User: The target is a LysR family substrate-binding domain-containing protein from Actinomycetes, possibly just one domain of it, and the binder is a 68-residue minibinder.

Target: MTGSETSPSFRLAYVPGVTPTKWVRTWNERLPDIPLTLVPVTPAEAPAVLRDGGADAGLVRLPVDRTYFSAIPLYTETTVVVAPKDHLVAAADEVTAEDLADDIVLHPLDDVLAWEQRPGLPARERPATTADAIELVAAGIGLLVVPQSLARLHHRKDLTYRPVVEAPESGVALAWPEERTTDMVEDF

Starting binder: MSYKELKEKLEEFFLKFPKKGGGDDPEEGIQELFKKYEPYFSSLDKEIYKRLYDIFKIALLIYKEANQ

Structure prediction before any mutation:
Amino acid sequence: MTGSETSPSFRLAYVPGVTPTKWVRTWNERLPDIPLTLVPVTPAEAPAVLRDGGADAGLVRLPVDRTYFSAIPLYTETTVVVAPKDHLVAAADEVTAEDLADDIVLHPLDDVLAWEQRPGLPARERPATTADAIELVAAGIGLLVVPQSLARLHHRKDLTYRPVVEAPESGVALAWPEERTTDMVEDF
Amino acid sequence: MSYKELKEKLEEFFLKFPKKGGGDDPEEGIQELFKKYEPYFSSLDKEIYKRLYDIFKIALLIYKEANQ
């Protein structure tokens, strides 16, 4: 196999909201012997892509299944509430989870925040995705609490966002599968 | 030296890396640790150990960039 021997690249998976392109220049300057290949993945795809060798490591949100993965926490993100620009939330610089108590707060099935007690009032149905929830917020049906990077990814001119203090943070980690055969195959 | 032992030593260096200490040289320490144990790698394990080393270099770079 000449391709991996002549110019092997490091395949770095990343989930929505992570923007590794911000680091590409620094990467090329500091790690010139490690060519970078970016592999966008969904959160649902990421474990299989990593375990099956589709990437060498991934930038994913914590928590990860430590049975199968090692992870190095790298940074955390501000948690924000997404609201229509004319919502009362937009009148403040920041809010608490308690400030949302009388609002419907949507909880999409792909939610990445680990709430002990969800803020606000539940909607009748959970949106399938964060993108679906954003459409509902834009229609005036509830608010959405997400990491700031997802608010930016789903930016709309009729929406805004504000920090939610005391909310769970979203941590981003570099994760990779353990070399299970090295640690577990003592019988071979 | 096992993969797990090397990973633990690399994690120790990463955790001791000061968030604001761009002048410290933890990357050199990681390189020295890898070089110390490289002669004990089997040929079947060399790619796995190099990948681990590359993962920690990448983690350090991103950590520095994200926490400036």

What is the site like?

Model: It is largely hydrophobic. The target's strands supply F10, I72, L74 and W176, a helix adds W23 and W27, and charged residues such as K22, R30, D56 and E179 lie around them. The binder meets this surface mainly with helix 3, supported by helix 1. All structures and outcomes here are computed, and none has been checked by experiment.

User: What happens in the first round, with I55→Y and F56→L?

Model: The pair comes out far behind in the prediction. On helix 3, Y55 keeps isoleucine's packing against target F10 and W176, adding A57 and a hydrogen bond to the D56 backbone. Binder L56 only grazes target I72, whereas phenylalanine covers I72 and W176. The binder shifts, perhaps to accommodate the bulkier tyrosine.

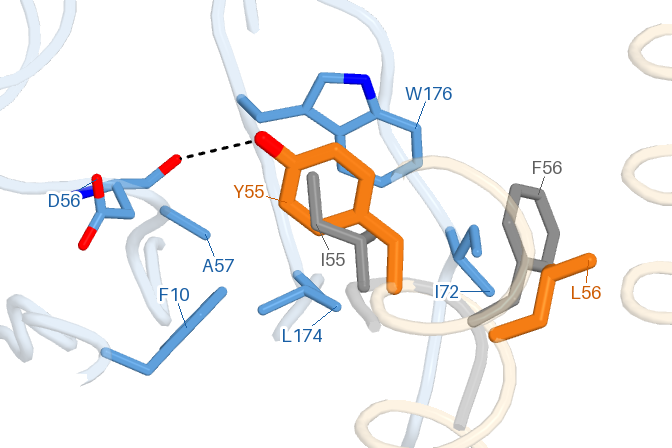
I55→Y and F56→L near target F10, I72 and W176, with old side chains gray, new ones orange and target residues blue. Here and below, any dashes link polar atoms that lie close in one sampled model; a bond that most other predictions lack is treated as absent in the text.

User: What about K57→A and L61→A?

Model: This variant comes out behind. Binder K57 rests on target L31, and binder L61 spans target T26, W27 and L31, but the alanines reach only W27. Shortening both side chains probably leaves this hydrophobic patch less well covered.

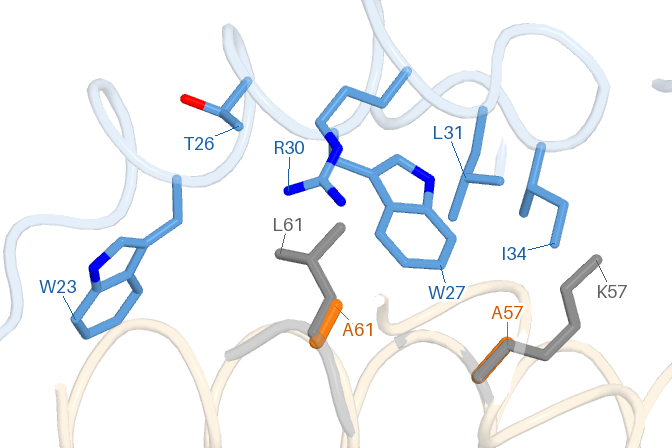
K57→A and L61→A beside target T26, W27 and L31.

User: And R51→A with I55→W?

Model: The prediction puts it far behind. The binder cannot be placed reliably, so its new contacts are unknown. The mutations remove an arginine that pairs with target D56 and enlarge a side chain seated against target F10 and W176. Either lost attraction or crowding could be responsible.

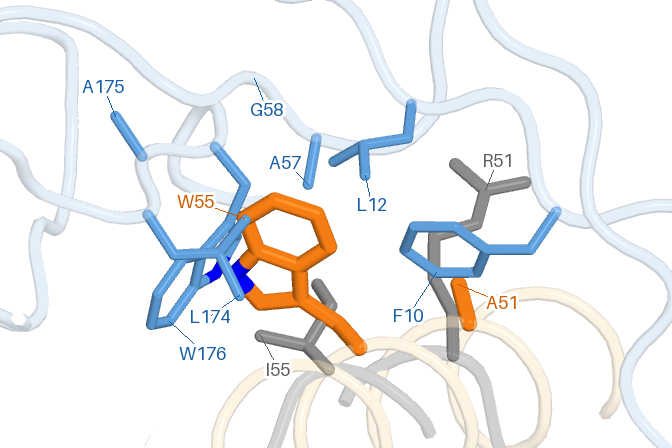
R51→A and I55→W, laid onto the earlier design's pose, near target F10, L174 and W176.

User: How do Y3→R and F56→I fare?

Model: They also land far behind. On helix 1, R3 gives up tyrosine's hydrogen bond to target W176 and merely brushes E179 and M184. Binder I56 has no lasting contact, and binder K7 loses its hold on target S70 and W176, suggesting that both helices loosen here.

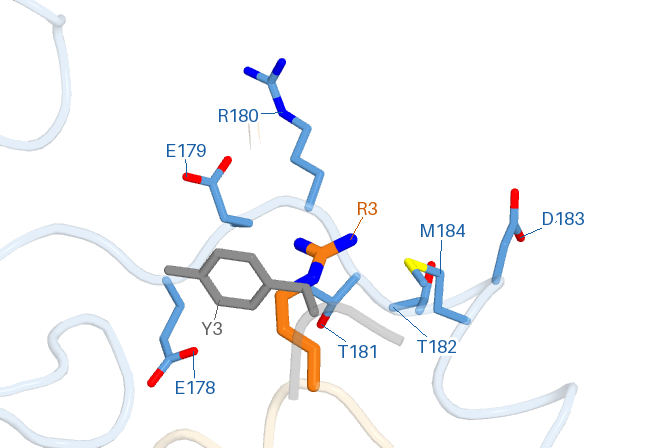
Y3→R near target E179, T181 and M184.

User: What does P18→Q do alone?

Model: It comes out ahead in the prediction and replaces the starting design as the incumbent, the best so far. Proline makes no stable target contact, while glutamine reaches from helix 1 to hydrogen-bond with the backbone of target P73. Its side-chain amide offers a donor that proline lacks, which plausibly explains the gain. Target R30 also loses both a salt bridge with binder E27 and an unfavorable neighbor in binder K64.

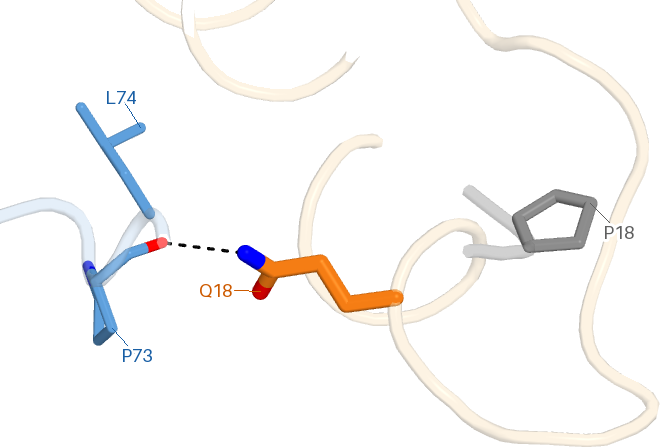
P18→Q beside target P73 and L74, with the old binder laid onto the new pose.

User: With Q18 in place, what about E11→I and D54→N?

Model: The pair comes out ahead, and both mutations join the incumbent. Binder I11 lightly touches target I72 and W176, where glutamate has no settled contact. Binder N54 sits against target F10 and I34, just as aspartate does. Removing negative charge beside hydrophobic residues may make burial less costly, though neither mutation can be credited separately.

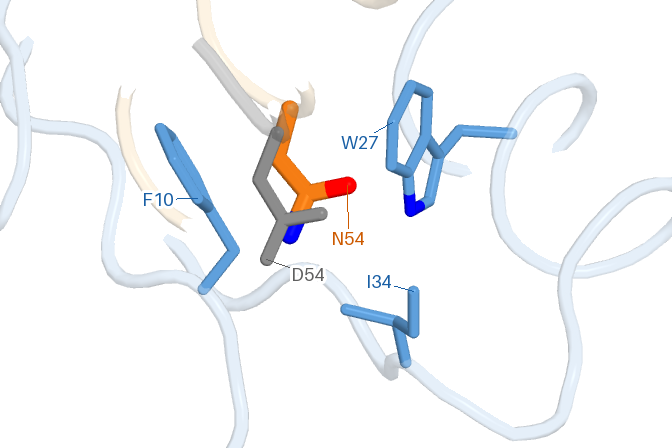
D54→N among target F10, W27 and I34.

User: How does the round with Y3→L and E65→D go?

Model: It falls behind the incumbent. Binder Y3 hydrogen-bonds to target W176 and lies against E179 and T181, and leucine keeps none of this. Binder D65 preserves the salt bridge to target K22 and adds a hydrogen bond to W23, so the lost tyrosine seems the likelier cause.

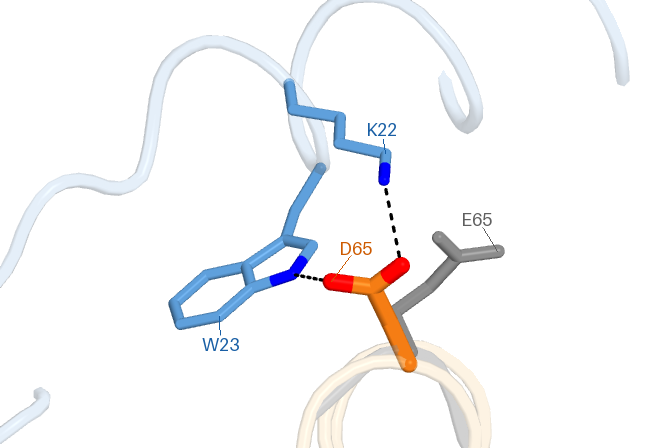
E65→D beside target K22 and W23.

User: And F14→S with L52→R?

Model: That combination comes out far behind. Serine loses the packing of binder F14 against target I72 and L74. Binder R52 stays on target W176, like leucine, and gains a salt bridge to E179, yet the binder moves. The new charge pair apparently cannot offset losing the ring, placing a charge at a hydrophobic spot, or both.

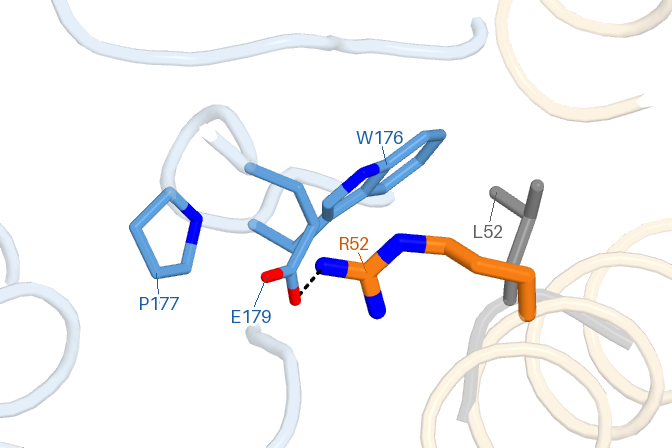
L52→R near target W176, P177 and E179.

User: What about L52→H and E65→K?

Model: In the prediction they finish far behind. Binder H52 keeps the contact with target W176 and adds a hydrogen bond to it. Binder K65 still touches target W23 and now bonds to T26, but the salt bridge to K22 is gone. Reversing the charge near that lysine may be costly, as may the more polar histidine.

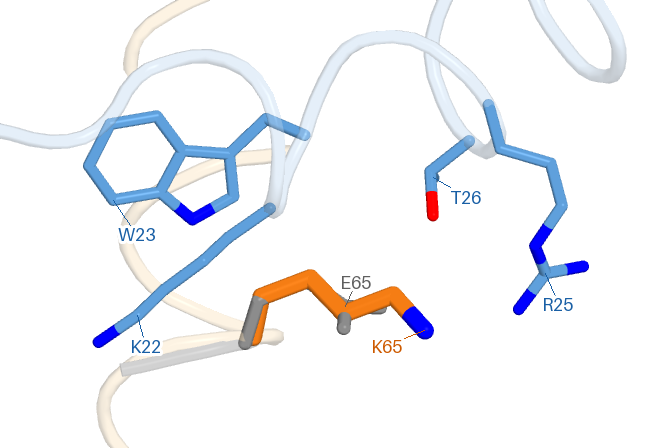
E65→K near target K22, W23 and T26.

User: What comes of Y3→N and K46→L?

Model: The variant trails far behind. Binder position 46 has no persistent target contact with either side chain, while N3 loses tyrosine's contacts with target W176, E179 and T181. That points toward position 3, although an indirect effect of L46 remains possible.

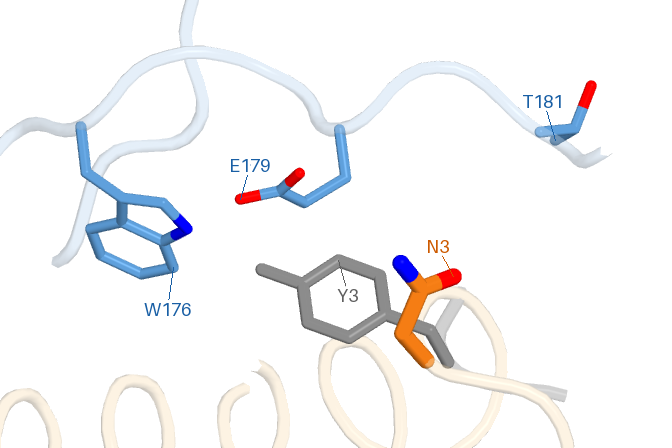
Y3→N near target W176, E179 and T181.

User: And F56→V by itself?

Model: It comes out about level, so the incumbent keeps F56. Valine gives up the ring's contacts with target I72 and W176, while binder I11 settles onto target I72 and binder I55 onto target L174, possibly compensating. The ring looks dispensable here, hinting that the earlier setbacks involving F56 owe more to the accompanying mutations, though the background and substitutions differ.

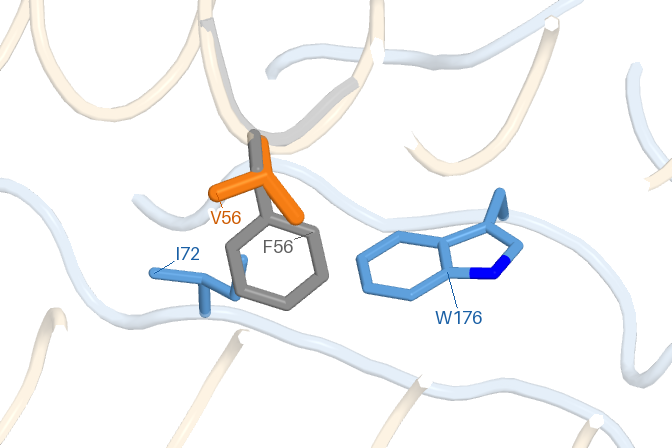
F56→V beside target I72 and W176.

User: How about K57→M and I58→L?

Model: The prediction is roughly a tie, and neither is kept. Binder M57 retains target W27 but loses L31. Binder L58 keeps isoleucine's contacts with target F10, W27 and L174 and extends to L12 and L36. This pocket seems to accept another aliphatic shape, although the wider contact brings the pair no net gain.

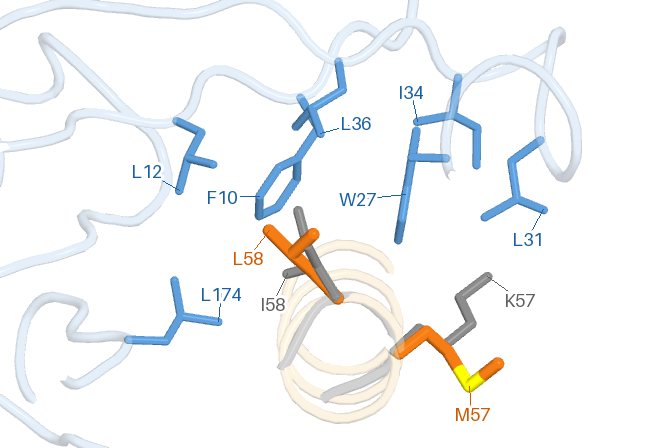
K57→M and I58→L among target F10, L12, W27, L31 and L36.

User: What happens with Q18→N and S42→D?

Model: They come out far behind. Binder N18 loses the hydrogen bond to the target P73 backbone, presumably because it is one carbon shorter than glutamine. In a binder loop, D42 loses serine's faint contact with target T182. The result fits a need for reach at position 18, but the added charge may contribute.

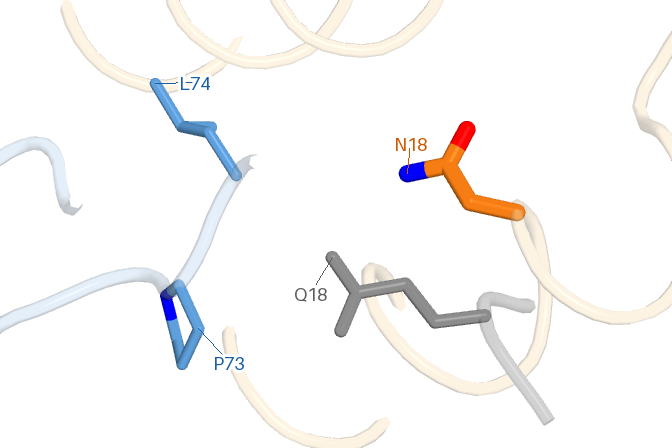
Q18→N beside target P73 and L74.

User: And if S42→D comes with Y3→Q?

Model: That design ends up behind the incumbent. Binder Q3 only skims target T182, replacing none of tyrosine's contacts with W176, E179 and T181, and binder D42 again finds no stable partner. A flexible amide seems a poor substitute for the phenol ring, though its effect is not isolated.

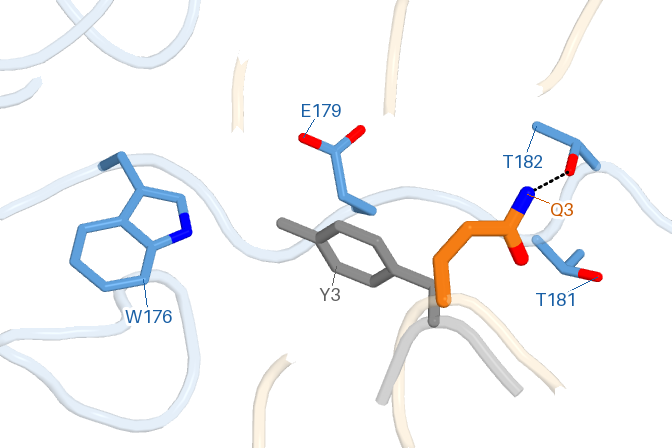
Y3→Q near target W176, E179, T181 and T182.

User: What does N54→T do?

Model: It draws about level, and N54 stays. Threonine keeps the contact with target F10 and exchanges I34 for W27. Either small, neutral, polar side chain appears to suit this position.

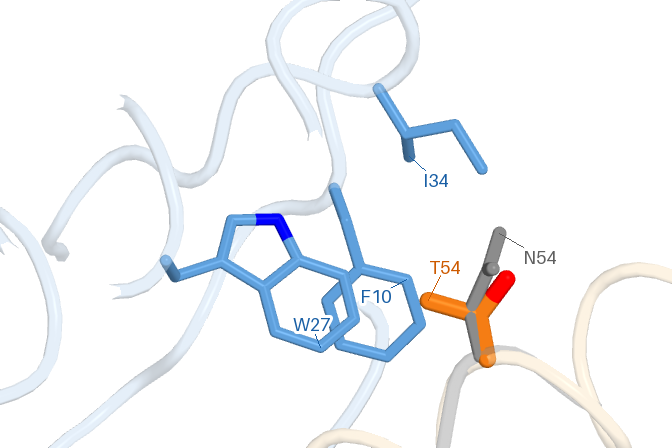
N54→T among target F10, W27 and I34.

User: And I58→H with E65→D?

Model: The prediction places them far behind. Binder H58 still meets target F10 and W27 but trades L174 for L36. Binder D65 hydrogen-bonds to target W23 without glutamate's salt bridge to K22, and the pose changes. A polar ring probably suits this hydrophobic pocket poorly, but D65 appears in another losing pair and may share the blame.

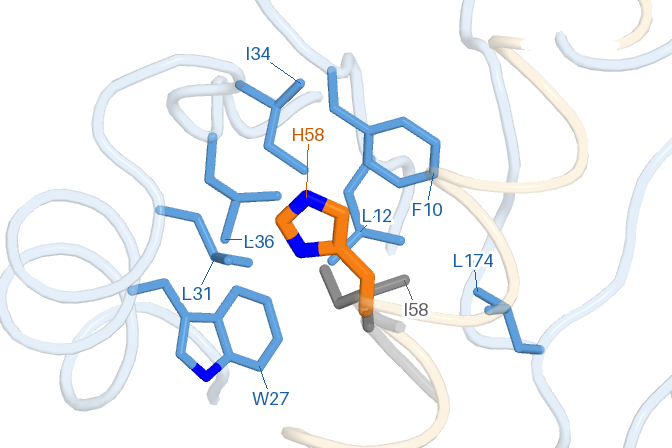
I58→H among target F10, W27, L36 and L174.

User: Which design is best overall?

Model: It is the incumbent carrying E11→I, P18→Q and D54→N, which comes out ahead of the start and has a confidently predicted interface.

Final binder: MSYKELKEKLIEFFLKFQKKGGGDDPEEGIQELFKKYEPYFSSLDKEIYKRLYNIFKIALLIYKEANQ

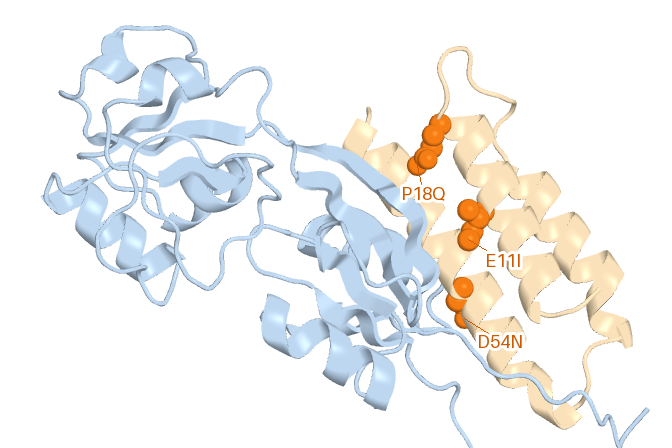
The whole final complex, with the target pale blue, the binder pale orange and the side chains changed from the start as orange spheres.

User: What does this target want from a binder?

Model: The predictions favor a hydrophobic face on helix 3, with binder L52, I55, I58, L61 and I62 covering target W176, F10, W27 and W23. Medium-sized aliphatic side chains seem to suit it. Leucine is tolerated at binder position 58, valine at 56, and either asparagine or threonine at 54.

Around that core, they favor binder Y3 against target W176, binder F14 over target I72 and L74, and binder E65 paired with target K22. Binder Q18, long enough to reach the target P73 backbone, is the only gain shown in isolation, while uncharged residues at 11 and 54 are favored as a pair.

The predictions argue against large aromatics at binder position 55, polar or charged residues at 52 and 58, alanines at 57 and 61, lysine at 65, and replacing Y3, F14 or Q18. These warnings rest on paired mutations, so each is an inference about what weakens predicted binding.